Designing a minibinder against ribosomal protein L7Ae

An isoleucine sat in the middle of the site, on a helix bordered by lysines and arginines. The target was the large-subunit ribosomal protein L7Ae from Clostridiaceae, and the binder had 77 residues. Structures and outcomes alike were computed, so no statement about binding here rests on an experiment.

Target sequence: MQNKFIQFLGIAKRSGNVCEGYNKTEEFIKLKKLSLVIMSKESSDNTKKKFKVYCEKFKVPIIEDYSKEELGAILGREEINIIGILDKKIGDRLLELNIEESN

Starting binder: GPEEILRFLLDFLVEIYYSPGREDGEPPEVPPGMDEEMFRKFLDFLREKGVDPKNLRKQPSFVDAFDLVWEFVERQQ

Structure prediction before any mutation:
């Protein structure tokens, strides 16, 4: 079977629990609507610094383990650099799965 | 194969938990294209775990239901 993290992210998207892109993710983190940020390896240094500051301020975990093409494919896009996860239980599960897949 | 079973059951979960217009207590129907005997085995697995398939939308949580689907598919390998 494929990576469990990737599969769960896919159904999080299909269930409406994912916001996509820089602007939406910035908006939602400021509104305290996010439980997790997923950022591509290829995100610019400025973007990474900005979202790391937001994530620290708002106590939102961040995952940086995936390429923009990997994230894009899950979401039905060619690529994407930044994704926000809304539902707390879903975000927490994705973080757990990411840790498990890293070991 | 197990990947195909996983796809059918994950699509089923999204439909159950997030489709507008679905009502609690409706018996779940086999996903289009899925083997009926395999779907019946999945429903029996849910009952074995204490989950009433007619109540899926309320219990368990979507996250827990995903983990049950994953476990079921692993058992089929």
């Amino acid at each position: 079977m494929q990576n469990k993290f990737i599969q769960f992210l896919g159904i999080a998207k299909r269930s409406g629990n994912v916001c996509e892109g820089y602007n939406k993710t910035e908006e939602f983190i400021k509104l305290k609507k996010l439980s997790l940020v997923i950022m591509s390896k290829e995100s610019s240094d400025n973007t990474k610094k900005k979202f790391k500051v937001y994530c620290e301020k708002f106590k939102v975990p961040i995952i940086e383990d995936y390429s923009k093409e990997e994230l894009g494919a899950i979401l039905g896009r060619e690529e994407i650099n930044i994704i926000g996860i809304l539902d707390k239980k879903i975000g927490d599960r994705l973080l757990e799965l990411n840790i498990e897949e890293s070991n | 194969g197990p990947e195909e079973i996983l796809r059918f059951l994950l699509d089923f979960l999204v439909e159950i938990y997030y489709s507008p217009g679905r009502e609690d207590g409706e018996p779940p129907e086999v996903p289009p294209g899925m083997d009926e005997e395999m779907f019946r085995k999945f429903l029996d697995f849910l009952r074995e775990k204490g989950v009433d398939p007619k109540n899926l939308r309320k219990q368990p949580s979507f996250v827990d239901a995903f983990d049950l689907v994953w476990e079921f598919v692993e058992r089929q390998q």

That isoleucine, the target's Ile11, was covered by Leu10 and Val14 from the binder's first helix and Phe62 and Phe66 from its third. Around them, the binder's Asp11 and Asp67 formed salt bridges. Below, mutated residues always belong to the binder and their contact partners to the target. Each mutant was made from, and compared with, the best design so far.

The first mutant put glutamate in place of both Val63 and Asp67, and tryptophan in place of Glu74. Val63 had rested against Lys89, Ile90 and Arg93, Asp67 had paired with Lys4 and Arg93, and Glu74 had touched Met1. The combination was predicted to be severely damaging, with no reliable binding pose. A charge pressed against the target's greasy Ile90 was one plausible cause.

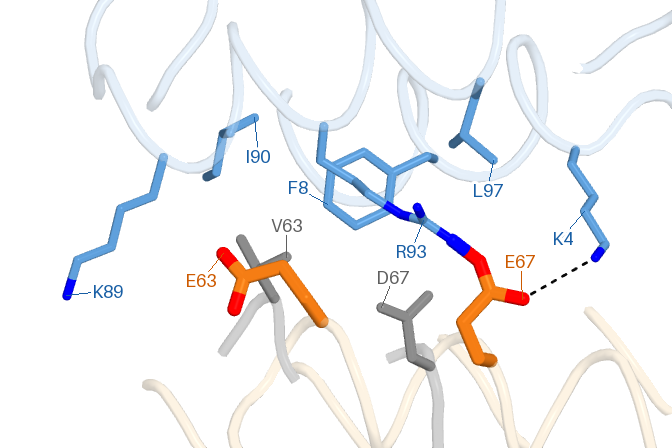
Glutamates in place of Val63 and Asp67, with old side chains in gray, new ones in orange and target residues, including Lys4, Ile90 and Arg93, in blue. Dashes in these pictures mark polar contacts in a single prediction; a bond that most other predictions lack is treated as absent in the text.

Next came asparagine in place of Arg7, which had no steady partner, and glutamate in place of Asp67, the partner of Lys4 and Arg93. These were predicted to be tolerated, without a gain, so the starting design stayed. Asn7 grazed Gln7 and Glu67 kept both salt bridges, presumably because those flexible partners could accommodate a longer acid.

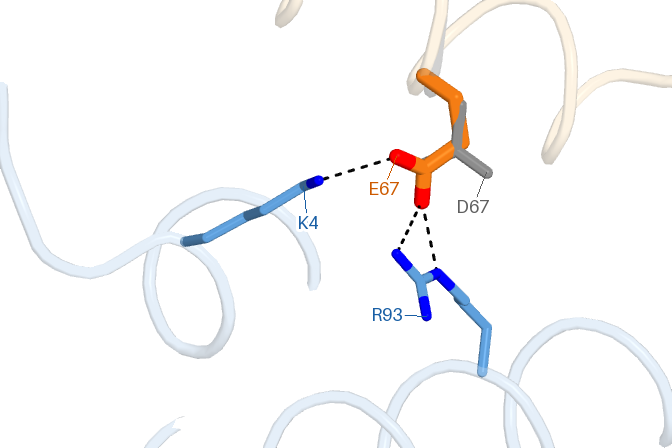
Glutamate in place of Asp67, with the target's Lys4 and Arg93.

Asparagine then replaced Asp11, phenylalanine replaced Tyr18 and lysine replaced Phe62. Asp11 had paired with Arg14, Tyr18 had leaned on Ser15, and Phe62 had covered Ile11, Ser15 and Ile90. A far weaker binder was expected, and it could not be placed with confidence. Putting a positive charge into a hydrophobic patch on an already basic surface seemed the harshest of these changes.

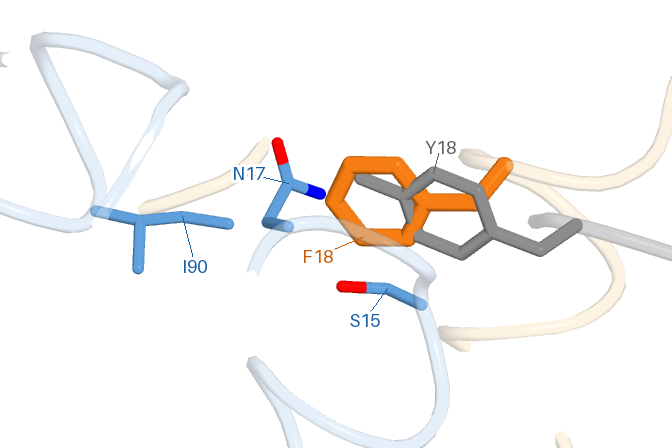
Phenylalanine in place of Tyr18, with the target's Ser15, Asn17 and Ile90.

Another mutant carried glutamine in place of Tyr18, beside Ser15, and tryptophan in place of Gln77, which had brushed Met1. The prediction was that this pair would be damaging. Gln18 stayed against Ser15 and hydrogen-bonded to its backbone, while Trp77 found no lasting partner. The new bond may not have repaid the loss of a broad ring.

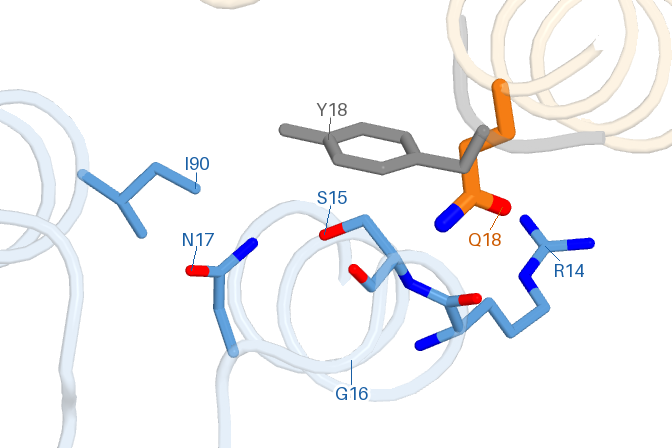
Glutamine in place of Tyr18, with the target's Arg14, Ser15, Gly16 and Asn17.

Asparagine in place of Asp11, the partner of Arg14, was then combined with aspartate in place of Glu74, next to Met1. This mutant was expected to be a weaker binder. Asp74 still reached Met1, but Asn11 offered Arg14 only a hydrogen bond, so the lost charge pairing was the likelier cost.

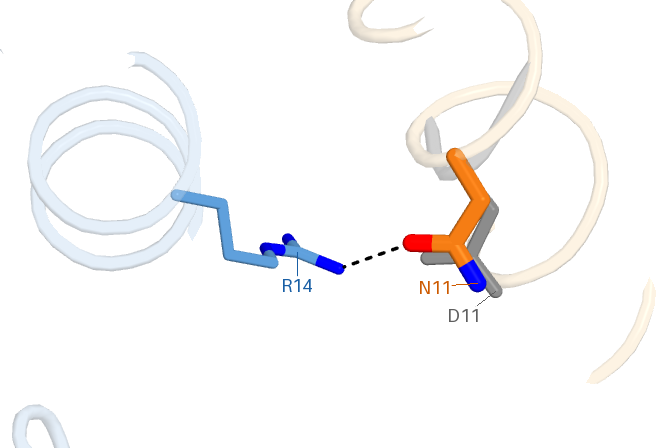
Asparagine in place of Asp11, with the target's Arg14.

Phenylalanine went in place of Leu10, which lay on Ile11, and glutamine in place of Phe66, which spanned Lys4, Phe8 and Ile11. Together they were predicted to be very damaging, leaving the pose uncertain. A polar amide was probably a poor substitute for a ring over such a hydrophobic surface.

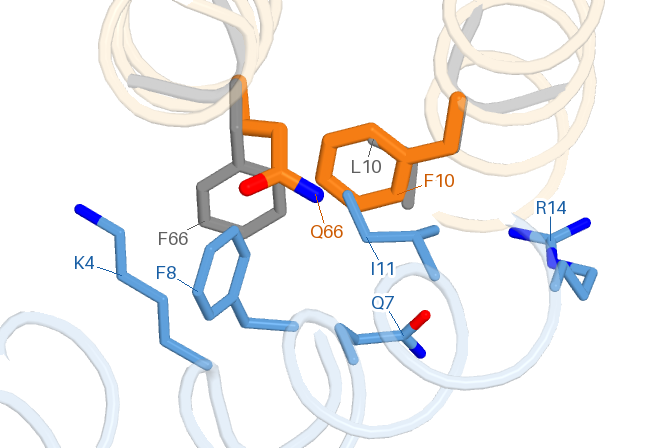
Glutamine in place of Phe66 and phenylalanine in place of Leu10, laid onto the earlier pose, with the target's Lys4, Phe8 and Ile11.

The next mutant had valine in place of Leu6, alanine in place of Leu10 and glycine in place of Phe62. The leucines had met Gln7 and Ile11 respectively, and Phe62 had bridged Ile11, Ser15 and Ile90. It was expected to be a much weaker binder and had no dependable pose. Shrinking all three at once probably stripped away too much hydrophobic surface.

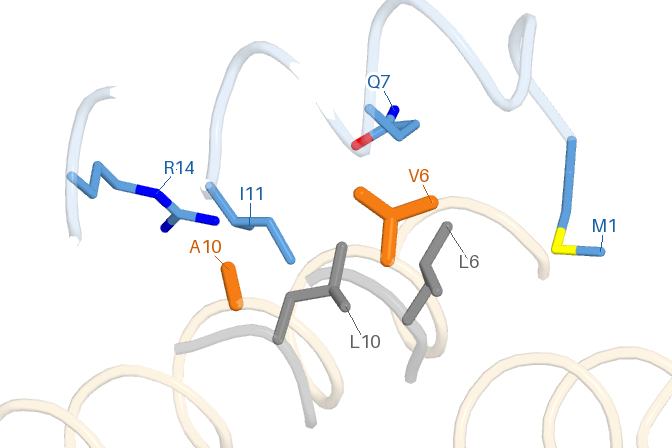
Alanine in place of Leu10 and valine in place of Leu6, laid onto the earlier pose, with the target's Gln7 and Ile11.

Valine replaced Leu10, on Ile11, while phenylalanines replaced Val63, against Lys89, Ile90 and Arg93, and Gln77, at the fringe near Met1. The set was predicted to be heavily damaging, and no trustworthy complex emerged. A ring at position 63 may have been too bulky for the space valine had filled.

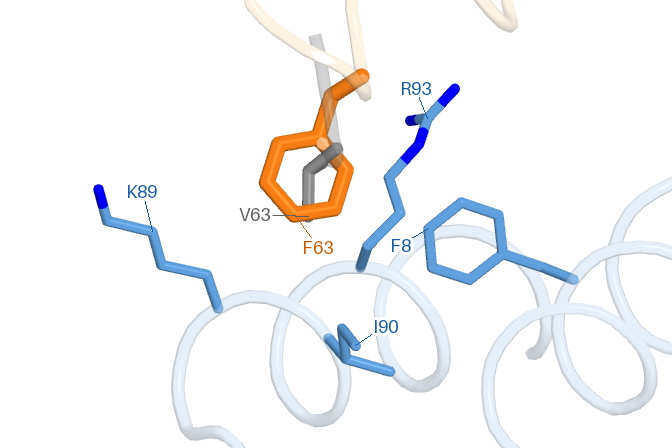
Phenylalanine in place of Val63, with the target's Phe8, Lys89, Ile90 and Arg93.

Aspartate in place of Glu3, which skimmed Met1 and Gln2, came with phenylalanine in place of Leu10, on Ile11, and threonine in place of Val63, on Lys89, Ile90 and Arg93. The expected result was a weaker binder. Asp3 stayed peripheral and Phe10 lay against Gln7 and Ile11. Thr63 touched Phe8 and Arg93 but let go of Lys89 and Ile90, hinting that this spot preferred a nonpolar side chain.

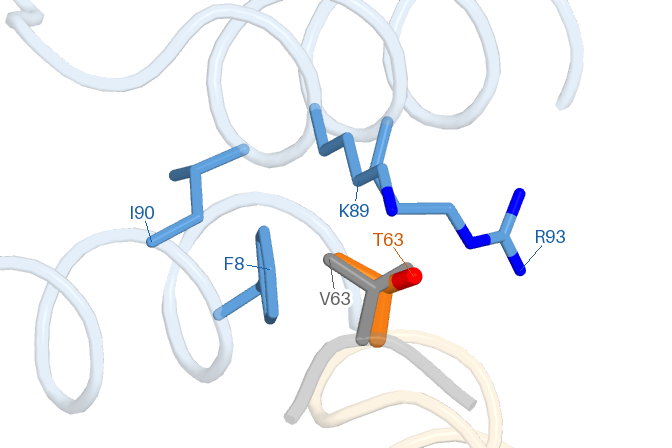
Threonine in place of Val63, with the target's Phe8, Lys89, Ile90 and Arg93.

Glycine in place of Leu10, on Ile11, was then joined by glutamate in place of Asp67, between Lys4 and Arg93. The pair was predicted to be advantageous, and both mutations were carried forward in a new best design so far. Glu67 held the same salt bridges and Gly10 only grazed Ile11 and Arg14, while the binder's Asp11 gained packing against the target's Arg14, and Val14 against Ser15. Removing the leucine may have let the helix settle differently, although neither mutation was tested alone.

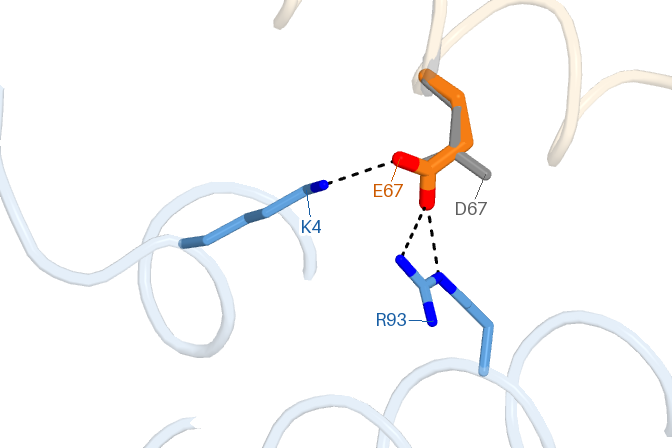
Glutamate in place of Asp67, with the target's Lys4 and Arg93.

On that background, asparagine replaced Arg7, which now pressed against the like-charged Arg14. Tyrosine also replaced Phe66, over Lys4, Phe8 and Ile11, and leucine replaced Val73, on Met1. The three were predicted to be tolerated but no better, and were not kept. Asn7 removed the charge clash and the binder's Trp70 gained a hydrogen bond to Gln7, but Tyr66 and Glu67 both lost Lys4, and Leu73 hardly reached Met1. Gains and losses may have cancelled.

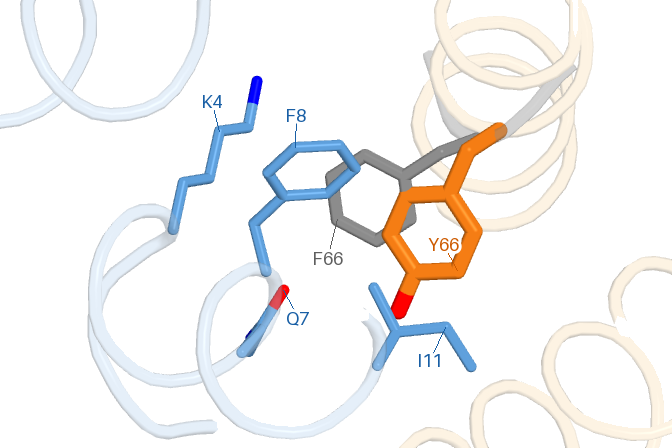
Tyrosine in place of Phe66, with the target's Lys4, Gln7, Phe8 and Ile11.

Asparagine then took the place of Gly10, lightly touching Ile11 and Arg14, and tyrosine that of Asp11, the salt-bridge partner of Arg14. This was expected to be a far weaker binder. Asn10 sat against Ile11, but Tyr11 made no steady contact. Abandoning the target's arginine, while setting an amide on its isoleucine, could account for the drop.

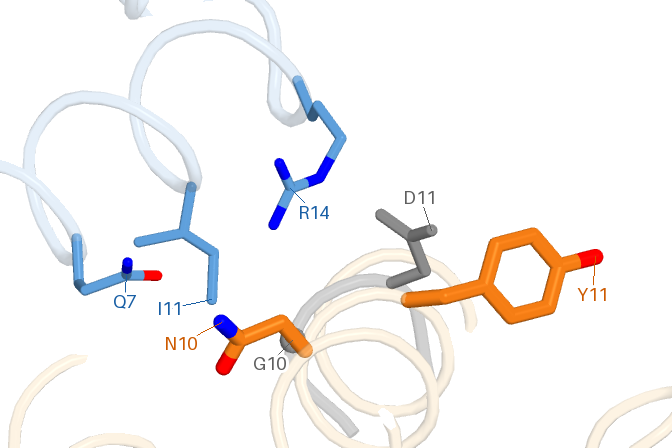
Asparagine in place of Gly10 and tyrosine in place of Asp11, with the target's Gln7, Ile11 and Arg14.

Lysines went in place of Arg7, beside Arg14, and Val14, on Arg14 and Ser15, with tyrosine in place of Phe66, on Lys4, Phe8 and Ile11. These mutations were predicted to be highly damaging, and the pose became unreliable. Since Tyr66 had appeared in a tolerated mutant and position 7 stayed positive, suspicion fell on the binder's Lys14, a new charge facing the target's Arg14.

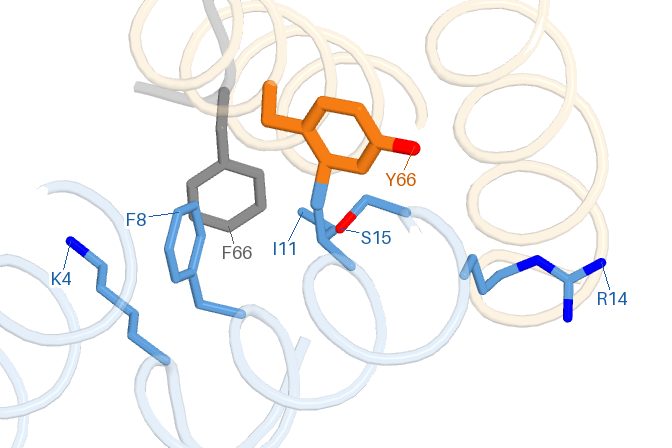
Tyrosine in place of Phe66, with the target's Lys4, Phe8 and Ile11.

Leucine returned in place of Gly10, near Ile11 and Arg14, together with asparagine in place of Asp11, which paired with Arg14. The mutant was expected to be a weaker binder. Leu10 regained its contact with Ile11, and Asn11 again reduced the salt bridge to a hydrogen bond. That fitted a need for the acid, though the restored leucine may have shared the blame.

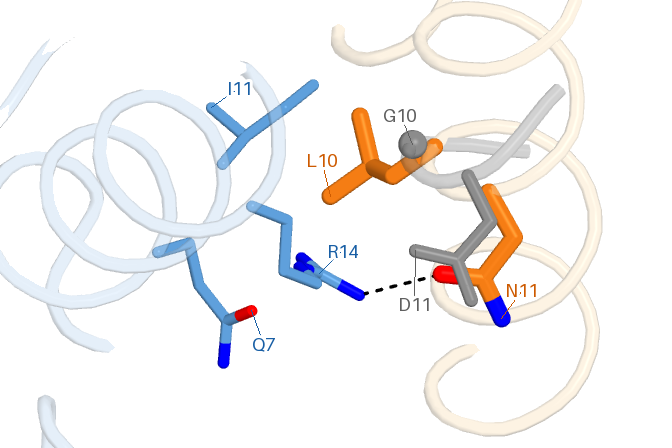
Leucine in place of Gly10 and asparagine in place of Asp11, with the target's Gln7, Ile11 and Arg14.

Alanine replaced Glu3, which brushed Met1 and Gln2, isoleucine replaced Val14, on Arg14 and Ser15, and lysine replaced Gln77, now without a partner. The changes were predicted to be damaging. Ile14 added a contact with Ile11, Ala3 and Lys77 held nothing steadily, and the binder's Asp11 lost its packing against Arg14. The contacts gave no clear explanation, though a more positive binder might suit this basic surface less well.

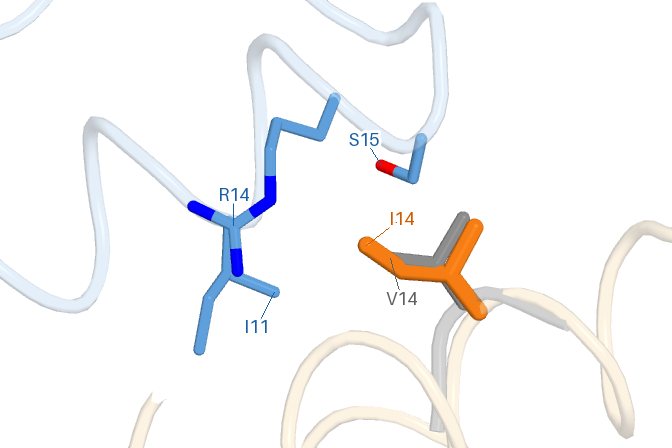
Isoleucine in place of Val14, with the target's Ile11, Arg14 and Ser15.

Tryptophan went in place of Phe62, by now on Phe8, Ile11 and Ile90, and tyrosine in place of Phe66, on Lys4, Phe8 and Ile11. A much weaker binder was expected. Trp62 traded Phe8 for Ser15, Tyr66 lost Lys4, and the binder's Asp11 no longer packed against Arg14. Enlarging both neighboring rings probably spoiled their fit.

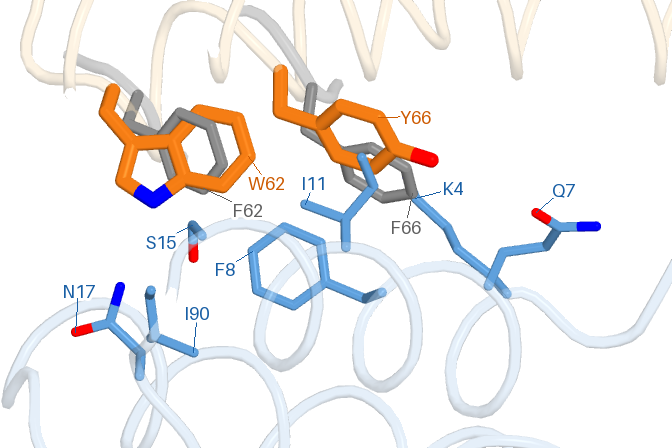
Tryptophan in place of Phe62 and tyrosine in place of Phe66, with the target's Lys4, Phe8, Ile11, Ser15 and Ile90.

Asparagine in place of Arg7, close to Arg14, was combined with lysine in place of Glu29, a loop residue with no steady partner, and aspartate in place of Ser61, which grazed Lys89. This set was predicted to be advantageous, and all three were kept. Asp61 formed a salt bridge with Lys89, Asn7 lightly touched Gln7 and Arg14 without the repulsion, and Lys29 made no lasting contact. As earlier Asn7 mutants had brought no gain, the new bridge was the likeliest contributor, though it was never isolated.

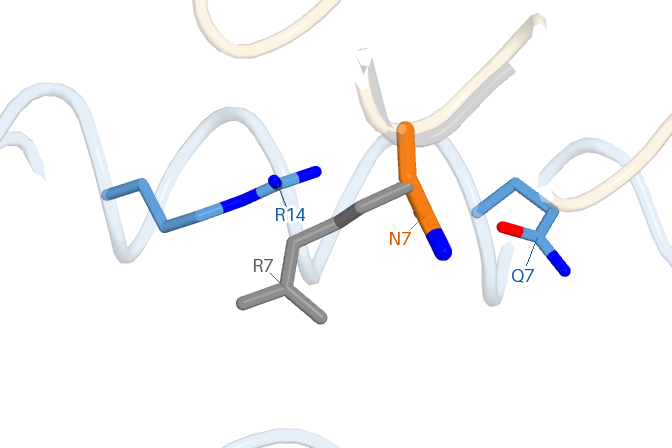
Asparagine in place of Arg7, with the target's Gln7 and Arg14.

That mutant was the best design overall, carrying Asn7, Gly10, Lys29, Asp61 and Glu67. Its interface was confidently modelled, and it was expected to be a far stronger binder than the starting design.

Final binder: GPEEILNFLGDFLVEIYYSPGREDGEPPKVPPGMDEEMFRKFLDFLREKGVDPKNLRKQPDFVDAFELVWEFVERQQ

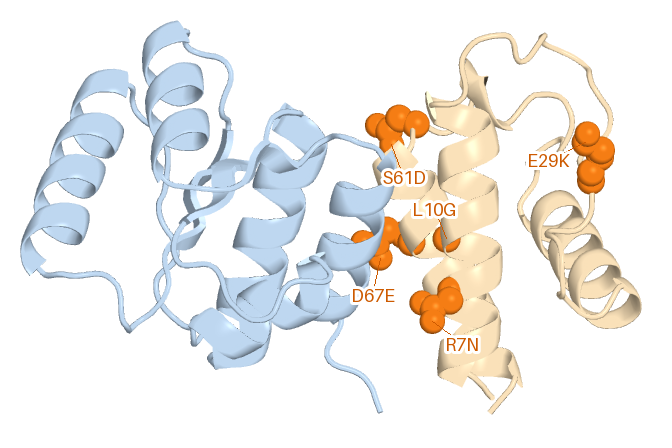
The final complex, with the target in pale blue, the binder in pale orange and side chains that differ from the start as orange spheres.

The predictions favored a closely fitted hydrophobic center ringed by acids. The target's Phe8, Ile11 and Ile90 were best served by the binder's Phe62 and Phe66, with small, nonpolar Val63 alongside. On the binder's first helix, the favored arrangement was glycine at 10, valine at 14 and tyrosine at 18, the last meeting the target's Ser15 and Asn17. Around the rim, the binder's Asp11 answered the target's Arg14, Asp61 answered Lys89, and Glu67 answered Lys4 and Arg93. With the caveat that mutations always came in groups, the predictions argued against losing the acid at binder position 11, placing positive charge at 14 or 62, and putting larger or polar side chains at 62 and 63.